# Reading a nanobody interface, change by change

The target is a DUF4252 domain-containing protein from Apibacter adventoris, possibly one domain of it: MNRKCLLLTLFLLGFIISGYSQDKLFDKFAHKNEVTSISVSKFLLKMIPDFDKQGIYISKVSDKIESAQMLYTSDKSLAKRMKKQTNKYATNKDYEAVFNRTHDTFSPSTFIKKDPDNKQYIDQTILFFDKGNHFFLIRIDGDNLTLEDVKNLLNK

The starting nanobody is: QVQLQESGGGLVQPGGSLRLSCAASGRTVRIQAMSWFRQAPGKEREFVATAFGNGGLTFYADSVQGRFTVSRDNAKNTVYLQMNSLKPEDTAVYYCAIDANYSSGKQFDYWGQGTQVTVSS

Computed backbone of the complex, before any changes:
Amino acid sequence: MNRKCLLLTLFLLGFIISGYSQDKLFDKFAHKNEVTSISVSKFLLKMIPDFDKQGIYISKVSDKIESAQMLYTSDKSLAKRMKKQTNKYATNKDYEAVFNRTHDTFSPSTFIKKDPDNKQYIDQTILFFDKGNHFFLIRIDGDNLTLEDVKNLLNK
Amino acid sequence: QVQLQESGGGLVQPGGSLRLSCAASGRTVRIQAMSWFRQAPGKEREFVATAFGNGGLTFYADSVQGRFTVSRDNAKNTVYLQMNSLKPEDTAVYYCAIDANYSSGKQFDYWGQGTQVTVSS
Repeated sequence: MNRKCLLLTLFLLGFIISGYSQDKLFDKFAHKNEVTSISVSKFLLKMIPDFDKQGIYISKVSDKIESAQMLYTSDKSLAKRMKKQTNKYATNKDYEAVFNRTHDTFSPSTFIKKDPDNKQYIDQTILFFDKGNHFFLIRIDGDNLTLEDVKNLLNK
Repeated sequence: QVQLQESGGGLVQPGGSLRLSCAASGRTVRIQAMSWFRQAPGKEREFVATAFGNGGLTFYADSVQGRFTVSRDNAKNTVYLQMNSLKPEDTAVYYCAIDANYSSGKQFDYWGQGTQVTVSS
């Protein structure tokens, strides 16, 4: 491999590794004025244990979360579009639905993508959650996260 | 790029009130969250309160819930912490922090230098 090809290969790998995580679903909504977008590092998850009060029990699995992104809106019509697009995106990208008996009788609000090399673990969880007039679309990027861990996010 | 200036700290008796403020200046396009943290001598820094977005969504540490109120003046890029019913255990240096980059993956990009709050008889 010549030096020009090696440098181009390393540049492309660096570009991919440097966090051009192309989550088109989240990017579509993150730029809207009605949407607040919060990127949550592993460090911050340990410093703000209060997500549990919003019904997302991140504290139960915080040691297994590499990163998270939360989109928030109080706009009901936008939130309906976000949920519809989430369901469409998850179906098109081969996510698996995780049904929560309390909320999911008709439309799932939690989706997982398993580690392709070790299917007992989950690389990513996407969830749509509402509490009152507050609507959340959350992506959690995990390290050795299990299905039980995902269920614990959703239960007290 | 962004400077944070905290004010409003001081000495107050138990049961008293203080209002902290923190103004963000510099080249920010959009501030996603404005937060307060505190650190008492010999302890790790702990979360106090945060205001997300335009300030409609707020979070509080259990130890301050019901006594402290966080708010934002978005026109001034300023966050406030109204501290009521102060207790000696609220004694700490209070830090302001903001998250200005939603796409960077970095949380709380900028921190202030802190302001001392002392609650004692």

Residues are numbered sequentially along each chain, without an antibody numbering scheme. All structures and binding effects here come from prediction, and none is measured in a laboratory.

The starting nanobody sits against the target's strand residues S37, I38, S39, M70, Y72 and F136, and a neighbouring greasy stretch containing L44, M47 and I48. All three CDR loops and part of the framework take part. Each trial alters the incumbent, the best design so far.

## Trial 1: Q32W

What does tryptophan do at this CDR1 position?

Result: The variant is predicted to bind worse. Q32 rests against the target's S37 and hydrogen-bonds to its backbone. With tryptophan, no reliable pose emerges, perhaps because the ring is too bulky beside the strand.

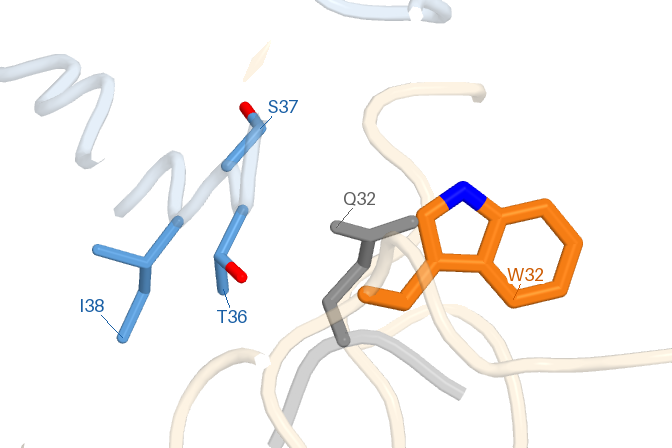
Q32W near target T36, S37 and I38, with the old side chain gray, the new one orange and target residues blue. Dashes in these pictures mark polar contacts in a single prediction; a bond that most other predictions lack is treated as absent in the text.

## Trial 2: F52L and D99W

How does a smaller CDR2 side chain combine with a larger one in CDR3?

Result: Predicted affinity increases, and the pair enters the incumbent. D99 only grazes the target's I38 and S39, whereas W99 lies against I38, V40, L44 and M47. Position 52 keeps target M70 and trades I38 for Y72. The pose shifts, and binder Q107 gains a hydrogen bond to the target's S37 backbone. Replacing a charge with a ring plausibly suits this hydrophobic patch, but the trial cannot separate the changes.

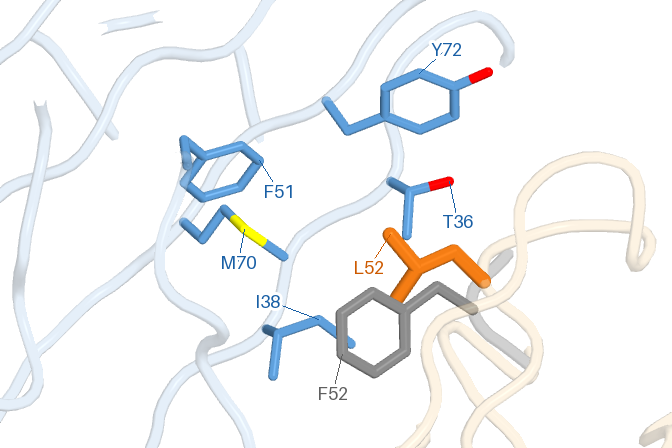
F52L with target T36, I38, F51, M70 and Y72.

## Trial 3: G55D

What follows from giving this CDR2 glycine an acidic side chain?

Result: Predicted affinity is about the same, so the incumbent stays. G55 has no lasting contact, while D55 leans on the target's Y72 and hydrogen-bonds to Y72 and S74. New bonds alone do not guarantee a gain.

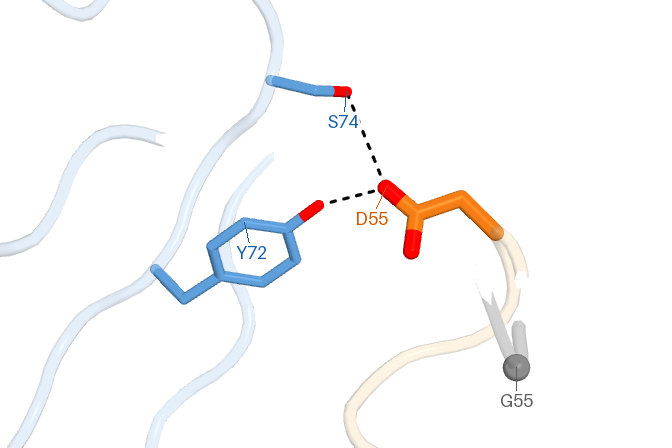
G55D with target Y72 and S74, the old binder overlaid on the new pose.

## Trial 4: W99Y and D109S

How do tyrosine and serine fare in CDR3?

Result: The pair is a predicted loss. Y99 keeps the target's I38, V40 and M47 and bonds to the S39 backbone, but misses L44 as the pose shifts. Position 109 only brushes L44 either way. The smaller ring may cover the patch less well, though neither change is tested alone.

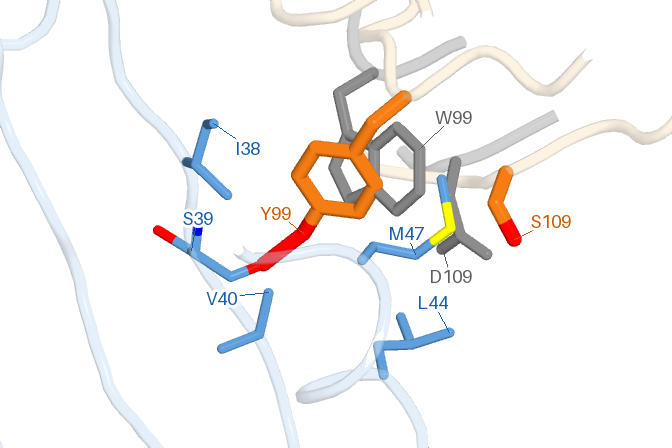
W99Y and D109S with target I38, S39, V40, L44 and M47.

## Trial 5: L52I

Does the branching of this CDR2 side chain matter?

Result: The variant scores level with the incumbent, which keeps leucine. I52 retains the target's Y72 and exchanges M70 for T36 and I38. Either aliphatic shape seems to fit.

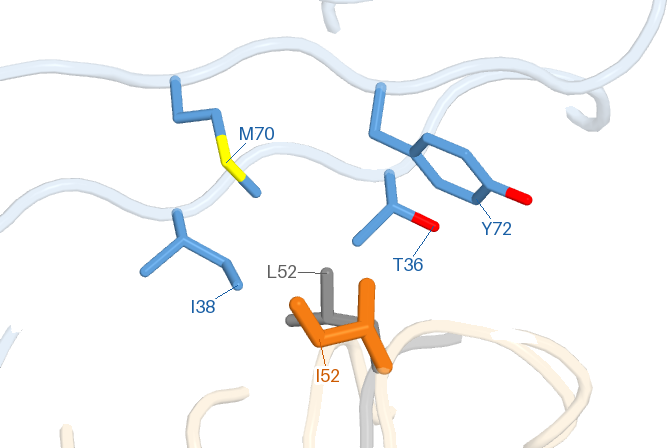
L52I with target T36, I38, M70 and Y72.

## Trial 6: D109I

What happens when this CDR3 acid becomes hydrophobic?

Result: The design is predicted to bind better and becomes the incumbent. Both side chains merely skim the target's L44, and binder Q107 loses its contact with target I38, so the contacts do not explain the gain. Removing a charge near a greasy surface may help.

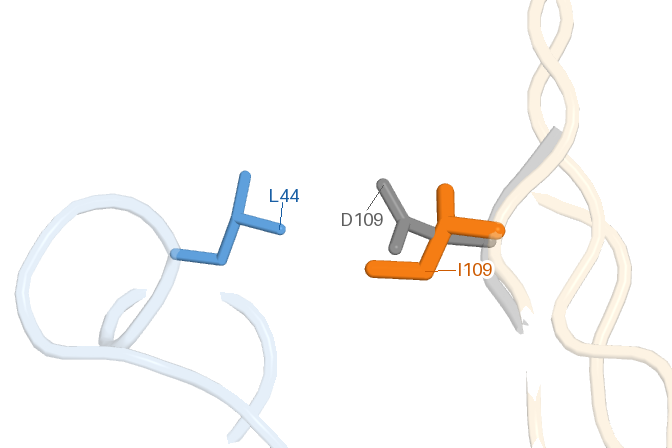
D109I with target L44.

## Trial 7: W99D

What does restoring the original CDR3 aspartate do?

Result: Predicted affinity is far lower. W99 covers the target's I38, V40, L44 and M47 and bonds to the S39 backbone, while D99 holds only I38 in a shifted pose. This single change isolates the value of tryptophan, which probably comes from burying nonpolar surface.

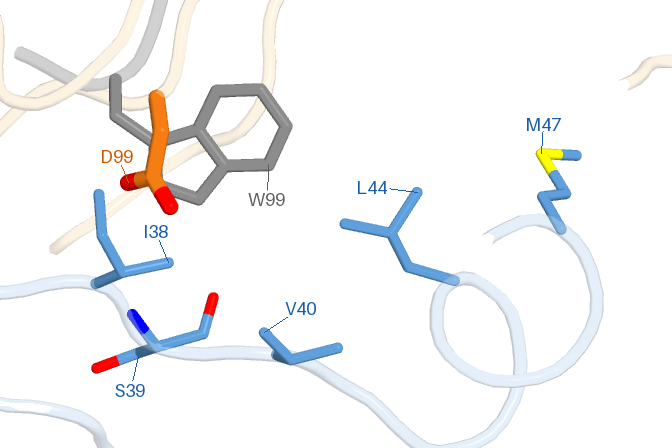
W99D with target I38, S39, V40, L44 and M47.

## Trial 8: A33V and L52N

How does a larger CDR1 residue pair with a polar one in CDR2?

Result: The pair scores far below the incumbent. A33 lies just within reach of the target's I38 and M47, and L52 sits on I38, M70 and Y72. The variant docks differently, with V33 against target A97, F99 and F106, and N52 against V98 and F99. Crowding or lost hydrophobic packing could each disfavor the original pose.

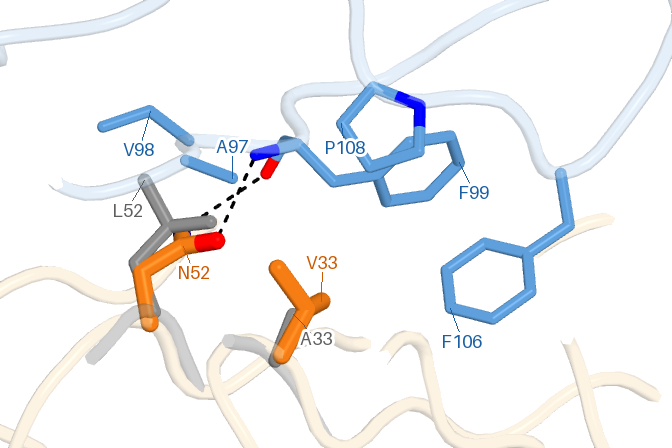
L52N and A33V with target A97, V98, F99, F106 and P108, the old binder overlaid on the new pose.

## Trial 9: S35I

What does isoleucine do at the end of CDR1?

Result: The change brings a large predicted loss. S35 touches the target's M47, but I35 makes no consistent contact, and binder L52 loses target I38. A new salt bridge from binder D62 to target K53 does not compensate. The position may have room only for a small residue.

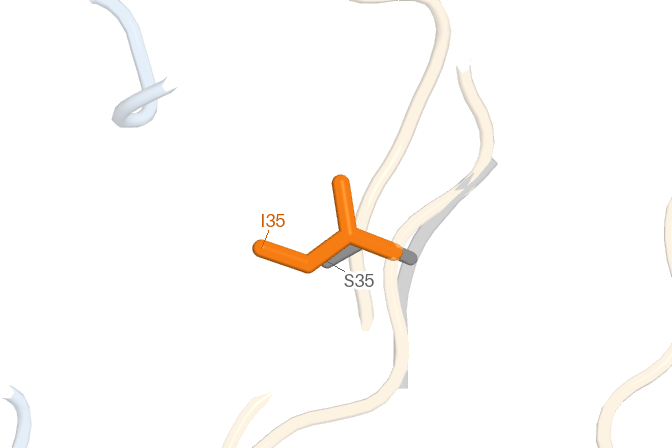
S35I, the old binder overlaid on the new pose, with no target residue near enough to draw.

## Trial 10: Q32N and I109D

How does a shorter CDR1 amide combine with aspartate in CDR3?

Result: Predicted affinity decreases sharply. N32 keeps the bond to the target's S37 backbone, but binder Q107 loses its own. Position 109 still only grazes target L44. Reversing trial 6 probably contributes, leaving the effect of asparagine unresolved.

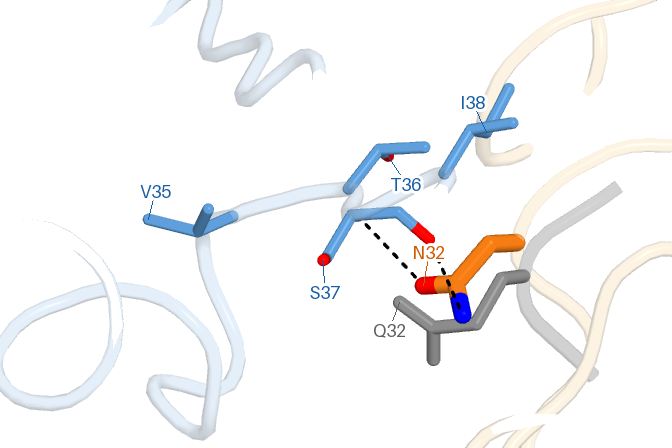
Q32N with target V35, T36, S37 and I38.

## Trial 11: F59N and K106T

What do two small polar residues do in CDR2 and CDR3?

Result: The variant is predicted to bind worse. F59 rests on the target's P49 and F51. N59 keeps P49 and bonds to the K46 backbone, but gives up F51. K106 has no stable contact, and T106 just brushes target Y20. Lost aromatic packing is the likelier cause, though it is not isolated.

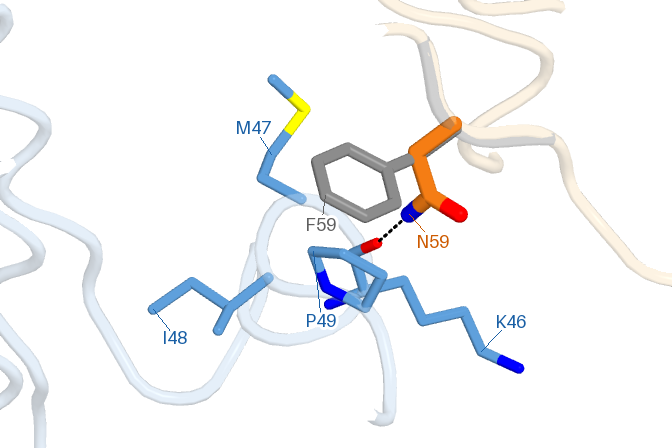
F59N with target K46, M47, I48 and P49, the old binder overlaid on the new pose.

## Trial 12: L57D and F59W

How does CDR2 respond to an acid and a larger ring?

Result: Predicted affinity is much lower. L57 nestles against the target's Y72, H134 and F136, and F59 against P49 and F51. The variant yields no trustworthy pose. A charge among aromatic rings, excess bulk, or both may be responsible.

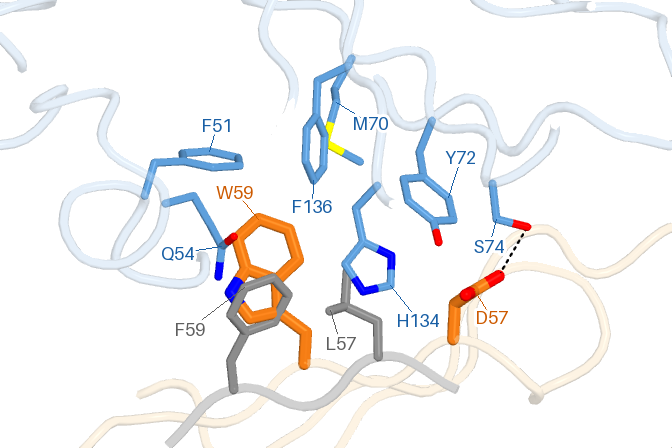
F59W and L57D with target F51, Q54, M70, Y72, S74, H134 and F136.

## Trial 13: G55D

How does this CDR2 change fare with I109 present?

Result: It is a predicted gain and joins the incumbent. As in trial 3, D55 supplies hydrogen bonds to the target's Y72 and S74 that glycine lacks. Binder L52 now also reaches target T36. An acid suits these hydroxyl groups, but the contacts do not clearly explain why it helps only in this background.

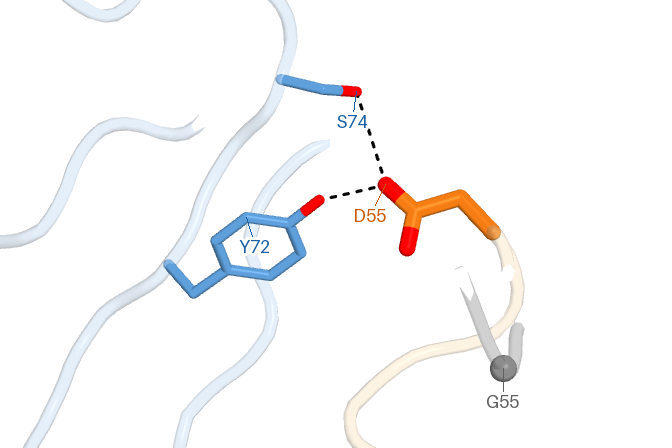
G55D with target Y72 and S74, the old binder overlaid on the new pose.

## Trial 14: F108Y and I109L

What do two conservative CDR3 changes do?

Result: The pair scores below the incumbent, in which F108 now meets the target's F15 and I109 meets I16. Y108 moves to I16, while L109 forms a backbone hydrogen bond with F15 and touches I17, L44 and M47. Meanwhile, framework F37 and F47 lose their hold on target L44, K46 and M47, which may outweigh the new contacts.

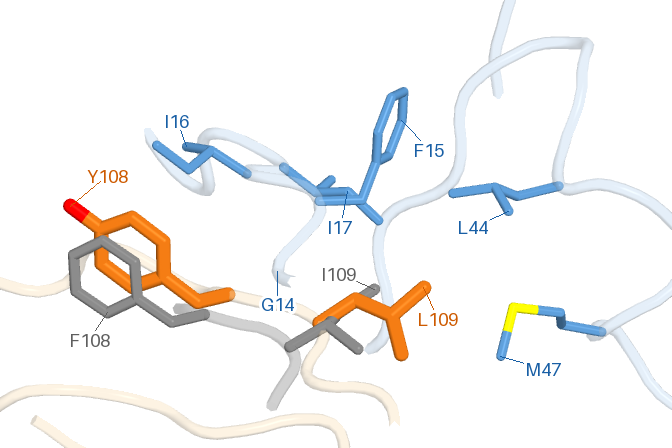
I109L and F108Y with target G14, F15, I16, I17, L44 and M47.

## Trial 15: L52F

What does the original CDR2 phenylalanine do now?

Result: Predicted affinity decreases. L52 spans the target's T36, I38, M70 and Y72. F52 keeps I38 and M70 and adds P49, but loses T36 and Y72, while binder T50 loses target M47. Leucine appears to fit this space better than a flat ring.

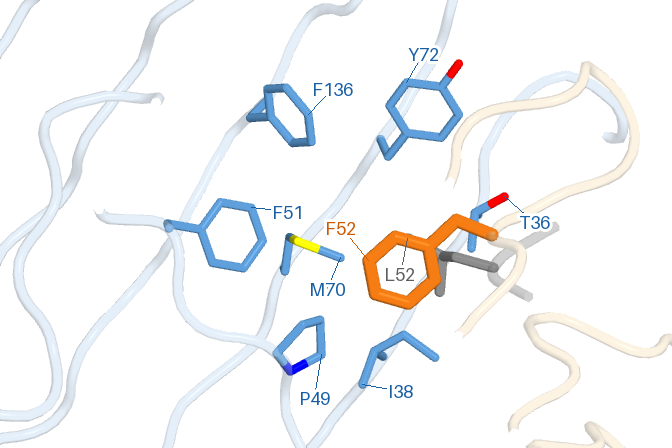
L52F with target T36, I38, P49, F51, M70, Y72 and F136.

## The resulting design

The best design comes from trial 13 and carries F52L, G55D, D99W and D109I. It is predicted to bind far better than the start, with a confidently modelled interface.

Its sequence is: QVQLQESGGGLVQPGGSLRLSCAASGRTVRIQAMSWFRQAPGKEREFVATALGNDGLTFYADSVQGRFTVSRDNAKNTVYLQMNSLKPEDTAVYYCAIWANYSSGKQFIYWGQGTQVTVSS

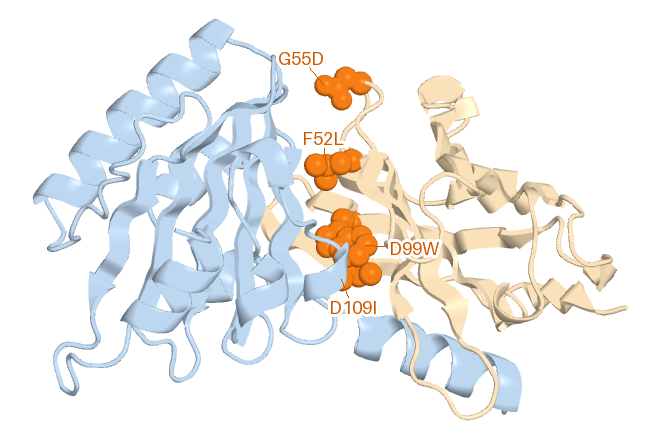
The final complex, with the target pale blue, the binder pale orange and side chains that differ from the start as orange spheres.

## What this target wants

The predictions favor a hydrophobic centre. Binder W99 covers the target's I38, L44 and M47, supported by framework F37, F47 and W111. Leucine or isoleucine suits binder position 52, against target I38 and Y72. Binder L57 and F59 cover the target's aromatic F51, Y72 and F136, although their replacements are tested only in pairs. Isoleucine is favored over aspartate at binder position 109.

Polar groups are favored where they have partners: binder Q32 and Q107 along the target backbone at S37 and S39, and D55, depending on background, beside target Y72 and S74.

The predictions argue against aspartate at binder position 99, tryptophan at 32, isoleucine at 35 and phenylalanine at 52. Less certainly, they also discourage polar replacements at 52, 57 and 59.